Side-chain changes in a minibinder against a DUF433 protein

The target was a bacterial DUF433 domain-containing protein.

Target sequence: MDTPNPLVEIDPEKLGGTPVFFGTRVPIQNLFDCLEEGESLNQFLDQFPTVTRAQALAVLEESKQRLILSYARTA

Starting minibinder sequence: SGEKKELRSLIKKGRKEFKKWKRRLREAEAAGGEAAAGARRDAKKLYRLFVIAIAMSEDAIENGGDPAQISFLKFLHADS

Predicted starting complex, target first:
């Protein structure tokens, strides 16, 4: 049975429990900070090479789905 | 191709709208009020969706990703 890898890791021993990309010490917020400043996904991955392109895209897709559902609940 | 050029134009337009939108959001936050707080939350969510759509659309163009993200970016532009 294939079990999907988790996307996000919350560990009190890593950055005080700040959500990071699984298997890394890179905060999820760093991705959004970069994108909000106008940087590309490629530029983010160059700055944080322990994060794979697949991990970043998966977090973006998850964030998209959560935001869409949030609109449906709070409208 | 012409499709990539069109999408890059939409991305550039989205980045311009993001700057205008961030300024408007800052002004709304300074104004305060509970009714304005709800509008600020909704606006921040839409802004975040734009940021995500732009990043995934750029990746799809450059690396052959899921074309559904391109359709989502076009939808956000039409809605905004």

All structures and effects on binding described here were computed, and none has been tested by experiment.

The first step changed the binder's Ala55 to methionine. Under this Ala55Met variant, interaction with the target was predicted to be strongly disfavoured. Ala55, on the binder's second helix, had rested against the target's Leu35, and with methionine there the complex could not be modelled reliably. The longer side chain probably had too little room. The starting design remained the incumbent, the best design so far and the basis for the next change.

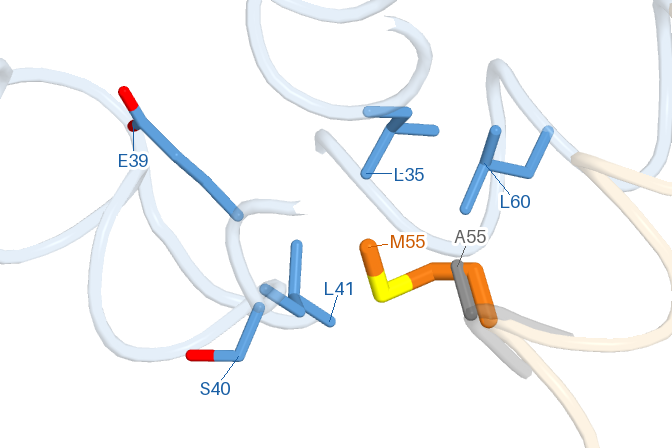
Ala55Met near the target's Leu35, Leu41 and Leu60, with the old side chain in gray, the new one in orange and target residues in blue. In every panel, a dashed line is a polar contact in that particular model; the text follows the consensus of the predictions, so the two can differ.

Next came Tyr47Trp, on the same helix, and its predicted consequence was roughly preserved binding. Tryptophan lay against the target's Glu36 just as tyrosine had. Either aromatic ring seemed able to make that contact, and Tyr47 stayed.

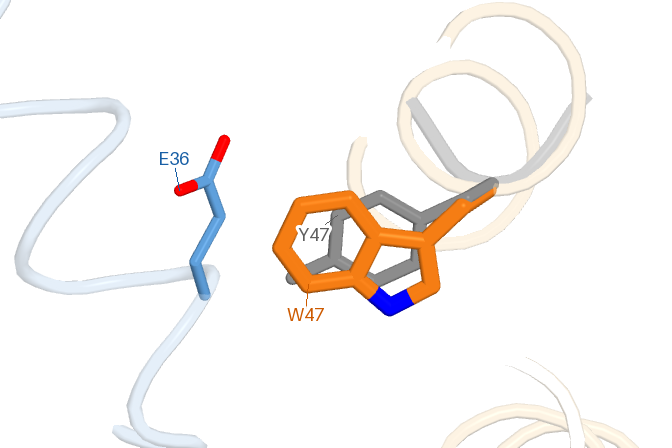
Tyr47Trp beside the target's Glu36.

For Ile52Met, the computed verdict was severely destabilizing for binding. From the second helix, Ile52 had nestled among the target's Phe32, Leu60, Ser63 and Lys64, whereas the variant gave no dependable bound structure. Methionine is also hydrophobic, but it is unbranched and more flexible, so the shape of isoleucine may have mattered as much as its greasiness. The change was dropped.

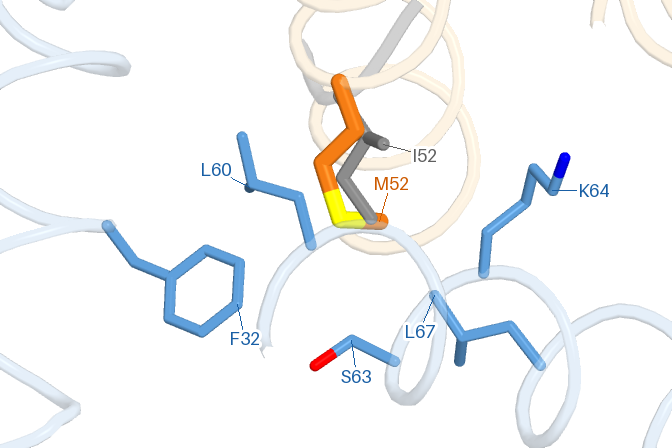
Ile52Met among the target's Phe32, Leu60, Ser63, Lys64 and Leu67.

Adding Met56Lys/Phe72Asp to the binder was expected to make binding weaker. Met56 on the second helix had contacted the target's Leu60 and Glu61, and Phe72 on the third had leaned on its Lys64. The new charges might look complementary to Glu61 and Lys64, but the variant's placement on the target was uncertain. Lost nonpolar packing was a plausible cause, though neither change could be blamed alone. Neither was kept.

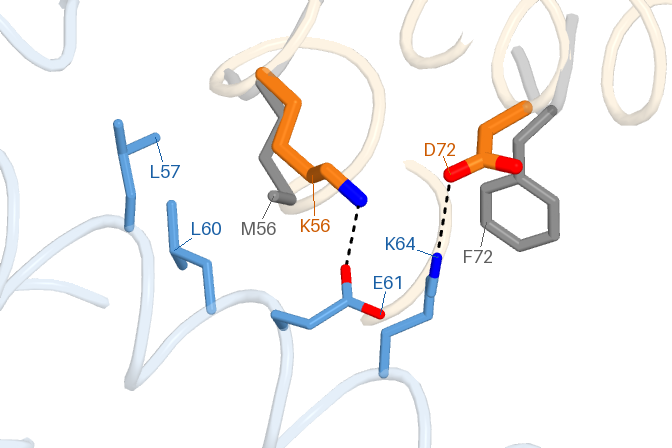
Met56Lys/Phe72Asp with the target's Leu57, Leu60, Glu61 and Lys64.

With Leu49Tyr, the modelled interaction was disfavoured. Leu49, another second-helix residue, had sat against the target's Lys64 and Leu67. No trustworthy arrangement emerged for the tyrosine variant, perhaps because a rigid ring with a polar tip fitted poorly where leucine had been. The incumbent kept its leucine.

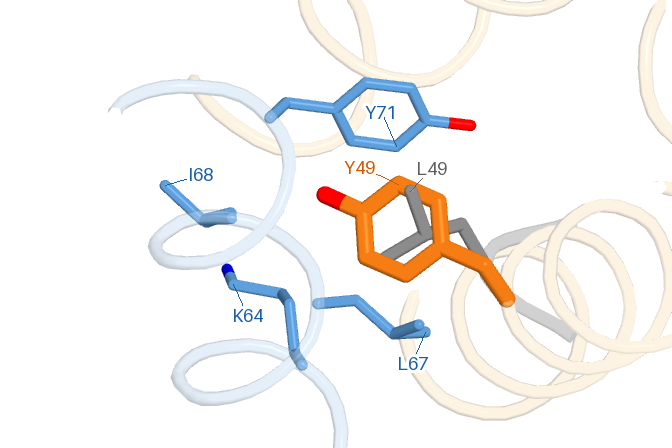
Leu49Tyr near the target's Lys64, Leu67, Ile68 and Tyr71.

The predicted result of Arg48Lys was binding of about the same strength. Arg48, on the second helix, had packed against the target's Phe32 and Leu67 and formed a salt bridge with its Glu36. Lysine only grazed Glu36 and Leu67. Giving up so much contact at so little cost suggested that the arginine contributed little overall. The incumbent was unchanged.

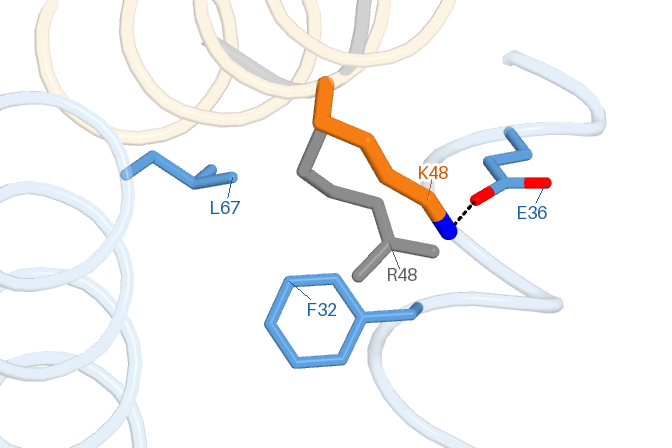
Arg48Lys with the target's Phe32, Glu36 and Leu67.

The following step, Lys45Ile/Arg48Leu, was computed to be stabilizing for binding. On the second helix, Lys45 had hydrogen-bonded to the target's Ser70 and touched its Tyr71, while isoleucine packed against both and against Leu67 too. Leu48 kept contact with the target's Leu67 but gave up Phe32 and the Glu36 salt bridge. Elsewhere, the binder's Asp42 met Tyr71, and its Tyr47 gained a hydrogen bond to Glu36.

Polar groups must shed water to pair across an interface, so nonpolar cover around Leu67 may have been worth more than the lost polar bonds. The step did not separate the two changes, and both entered the new incumbent.

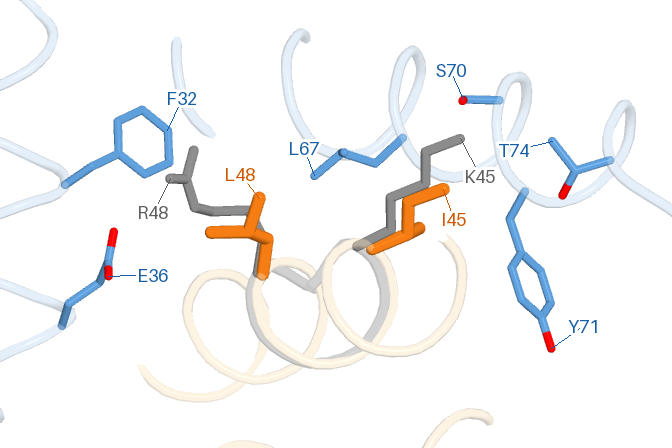
Lys45Ile/Arg48Leu with the target's Phe32, Glu36, Leu67, Ser70 and Tyr71.

Introducing Asp79Asn was expected to make binding tighter. Near the end of the third helix, Asp79 had made no lasting contact with the target. Asparagine just brushed the target's Tyr71, while the binder's Gln69 lost its hydrogen bond to the target's Lys64. These contacts did not explain the gain, although removing a negative charge may have helped. Asn79 was carried forward.

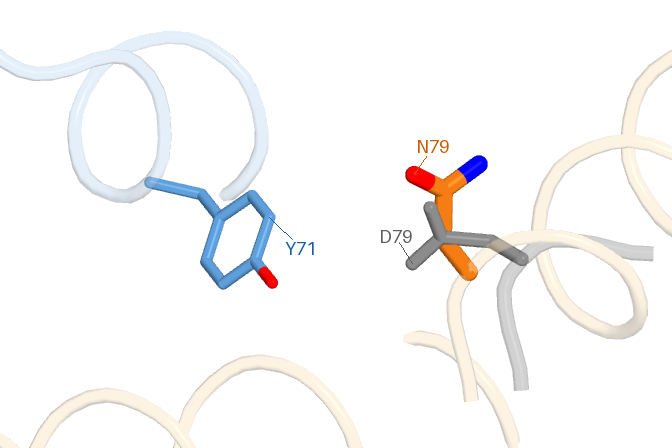
Asp79Asn near the target's Tyr71.

Under the Ala55Leu variant, interaction was predicted to be disfavoured. Where alanine had touched the target's Leu35, leucine reached Leu31, Cys34 and Leu60. The binder's Phe18 picked up Leu35 and its Lys22 formed a salt bridge with the target's Glu36, but its Tyr47 and Val51 stopped packing against that glutamate. The extra bulk seemed to shift the binder into a poorer fit despite the new contacts, and alanine was retained.

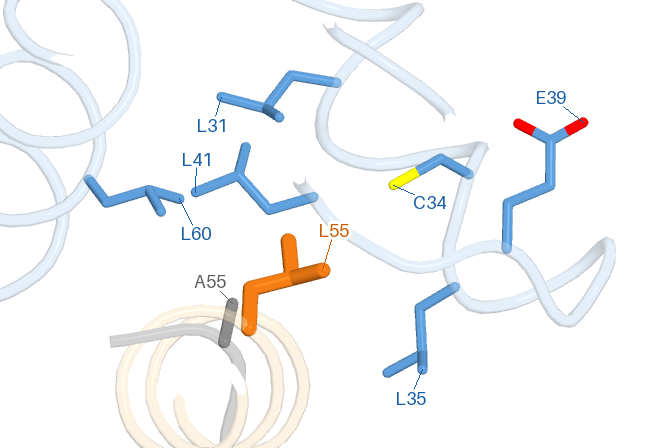
Ala55Leu among the target's Leu31, Cys34, Leu35 and Leu60.

The computed consequence of Ala55Tyr was greatly weakened binding. Alanine's contact with the target's Leu35 gave way to a complex too uncertain to interpret. Methionine, leucine and tyrosine had now all fared worse than alanine, which pointed to a tight space at this part of the second helix. Ala55 stayed again.

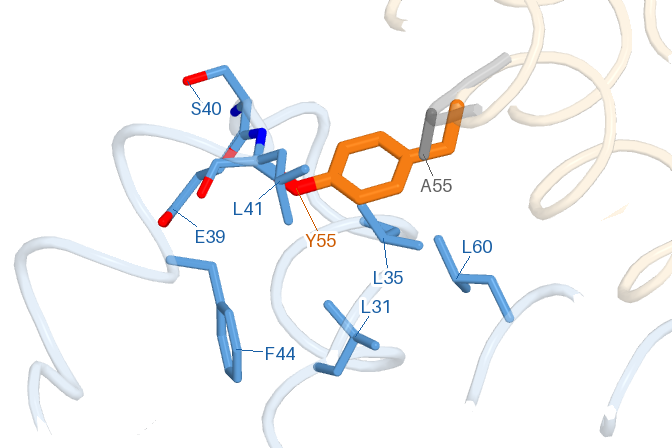
Ala55Tyr with the target's Leu31, Leu35, Leu41, Phe44 and Leu60.

For Val51Leu/Phe72Met, the verdict from modelling was destabilizing for binding. Leu51 on the second helix touched the target's Leu35 and Glu36, as valine had. Met72 on the third kept phenylalanine's contact with the target's Lys64 and added Ile68. However, the binder's Asp59 came away from the target's Leu57. One or both changes may have disturbed the seating of the second helix, and the pair was set aside.

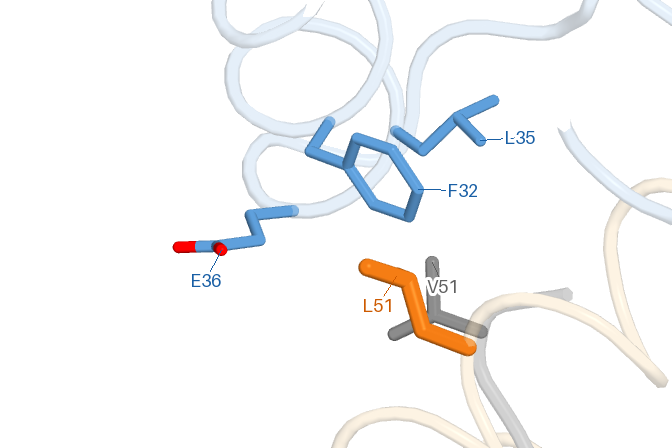
Val51Leu beside the target's Phe32, Leu35 and Glu36.

Putting Arg41Glu into the binder was expected to make binding weaker. Arg41, on the second helix, lay close to the target's Arg73, so reversing its charge might have relieved a repulsion. But it also donated a hydrogen bond to the backbone of the target's Ser70, which glutamate cannot do, and Glu41 found no stable partner. The backbone bond apparently outweighed any cost of the neighbouring charge. Arginine remained.

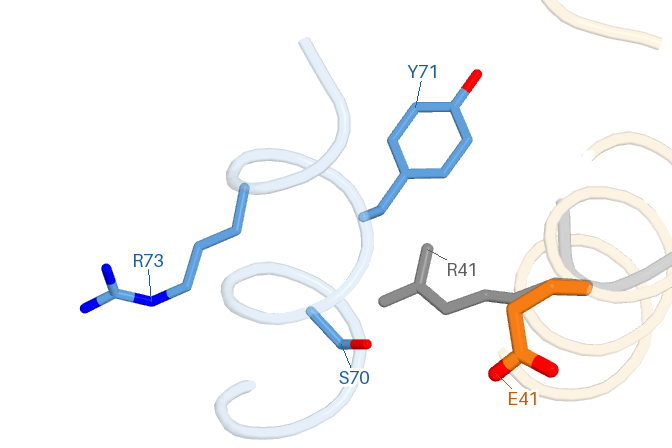
Arg41Glu near the target's Ser70, Tyr71 and Arg73.

With Leu46Met, the modelled interaction was favoured. Both side chains reached from the second helix to the target's Tyr71, so no new partner accounted for the difference. Flexible methionine, whose sulfur often sits well against aromatic rings, may have fitted the tyrosine more closely. This variant became the incumbent.

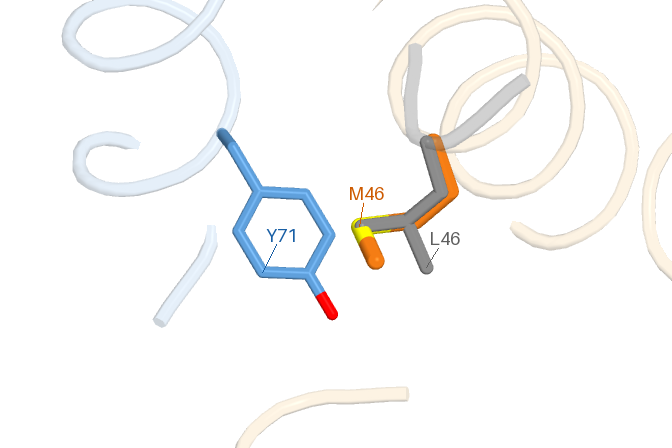
Leu46Met beside the target's Tyr71.

The predicted consequence of Asp66Val was strengthened binding. Neither aspartate nor valine at this third-helix position held any steady contact with the target, so the interface offered no direct explanation. An indirect effect of overall charge or local conformation was possible. Val66 joined the incumbent.

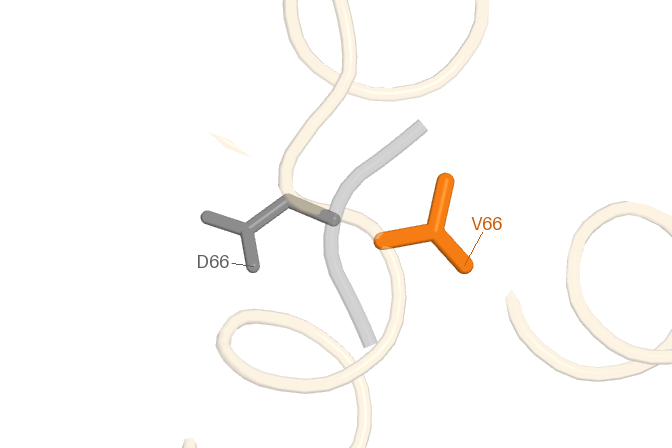
Asp66Val, with no target residue close enough to be drawn.

The pair Asn63Gln/Asn79Met was computed to be about neutral for binding. On the second helix, Gln63 turned a glancing contact with the target's Arg53 into fuller packing, and on the third, Met79 did the same with the target's Tyr71. Closer contact at these spots seemed to bring little net benefit, and the incumbent kept both asparagines.

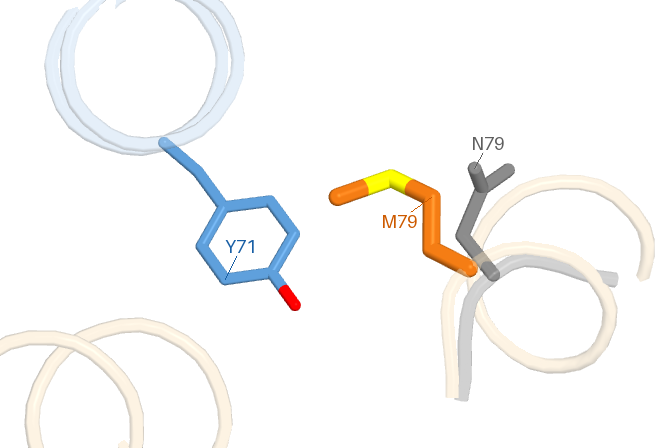
Asn79Met near the target's Tyr71.

Adding Ile45Lys/Ile52Phe was expected to make binding much weaker. The restored Lys45 recovered its hydrogen bond to the target's Ser70 but lost isoleucine's packing against Leu67, Ser70 and Tyr71. Phe52 kept the target's Phe32, Leu60, Ser63 and Lys64 as neighbours and also reached Leu67, while the binder's Phe72 gained contact with the target's Ile68. Crowding at position 52, lost nonpolar cover at 45, or both could have been responsible. Neither change was adopted.

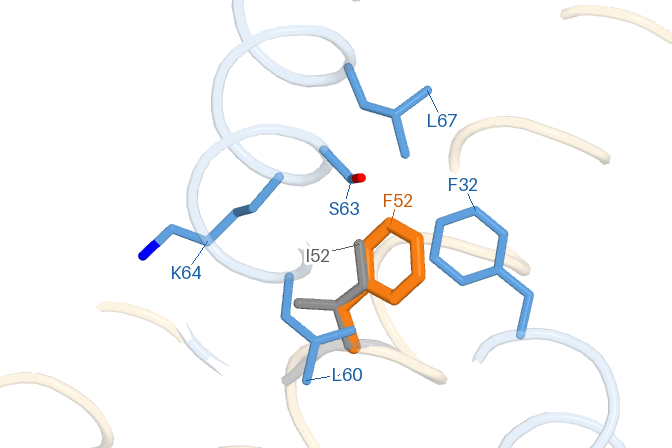
Ile52Phe among the target's Phe32, Leu60, Ser63, Lys64 and Leu67.

The best design overall carried Lys45Ile/Leu46Met/Arg48Leu/Asp66Val/Asp79Asn. It was predicted to bind far better than the starting design, and its interface was modelled with confidence.

Final sequence: SGEKKELRSLIKKGRKEFKKWKRRLREAEAAGGEAAAGARRDAKIMYLLFVIAIAMSEDAIENGGVPAQISFLKFLHANS

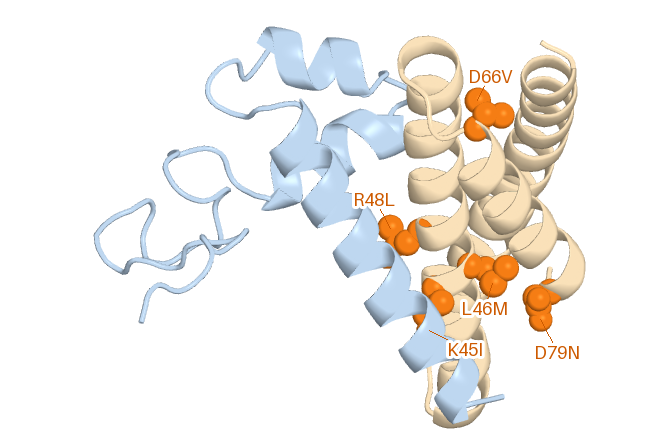
The whole final complex, with the target in pale blue, the binder in pale orange and the side chains that differ from the start as orange spheres.

Against this target, the predictions favoured a binder whose second helix laid a mostly hydrophobic face along the target's helices. At its centre were a branched Ile52 against the target's Phe32, Leu60, Ser63 and Lys64, a small Ala55 and compact Val51 against its Leu35, and Met56 against its Leu60 and Glu61. Toward one end, the binder's nonpolar Ile45, Met46, Leu48 and Leu49 covered the target patch formed by Leu67, Ile68 and Tyr71. From the third helix, Phe72 and Phe75 added aromatic contacts with the target's Lys64 and Ile68.

Polar contacts framed this core. The binder's Arg41 hydrogen-bonded to the target's Ser70 backbone and Thr74, its Tyr47 bonded to Glu36, and its Asp59 formed a salt bridge with Arg53, although Asp59 was never varied. Outside the core, uncharged Val66 and Asn79 were preferred to aspartates, for reasons the contacts left unclear.

The predictions argued against enlarging the binder's Ala55, placing methionine at 52 or tyrosine at 49, and reversing the charge at 41. They also disfavoured charges at 56 and 72, leucine at 51 with methionine at 72, and lysine at 45 with phenylalanine at 52, each judged only as a pair. In the core, side chains that appeared to fit the available space were favoured over larger ones that touched more of the target.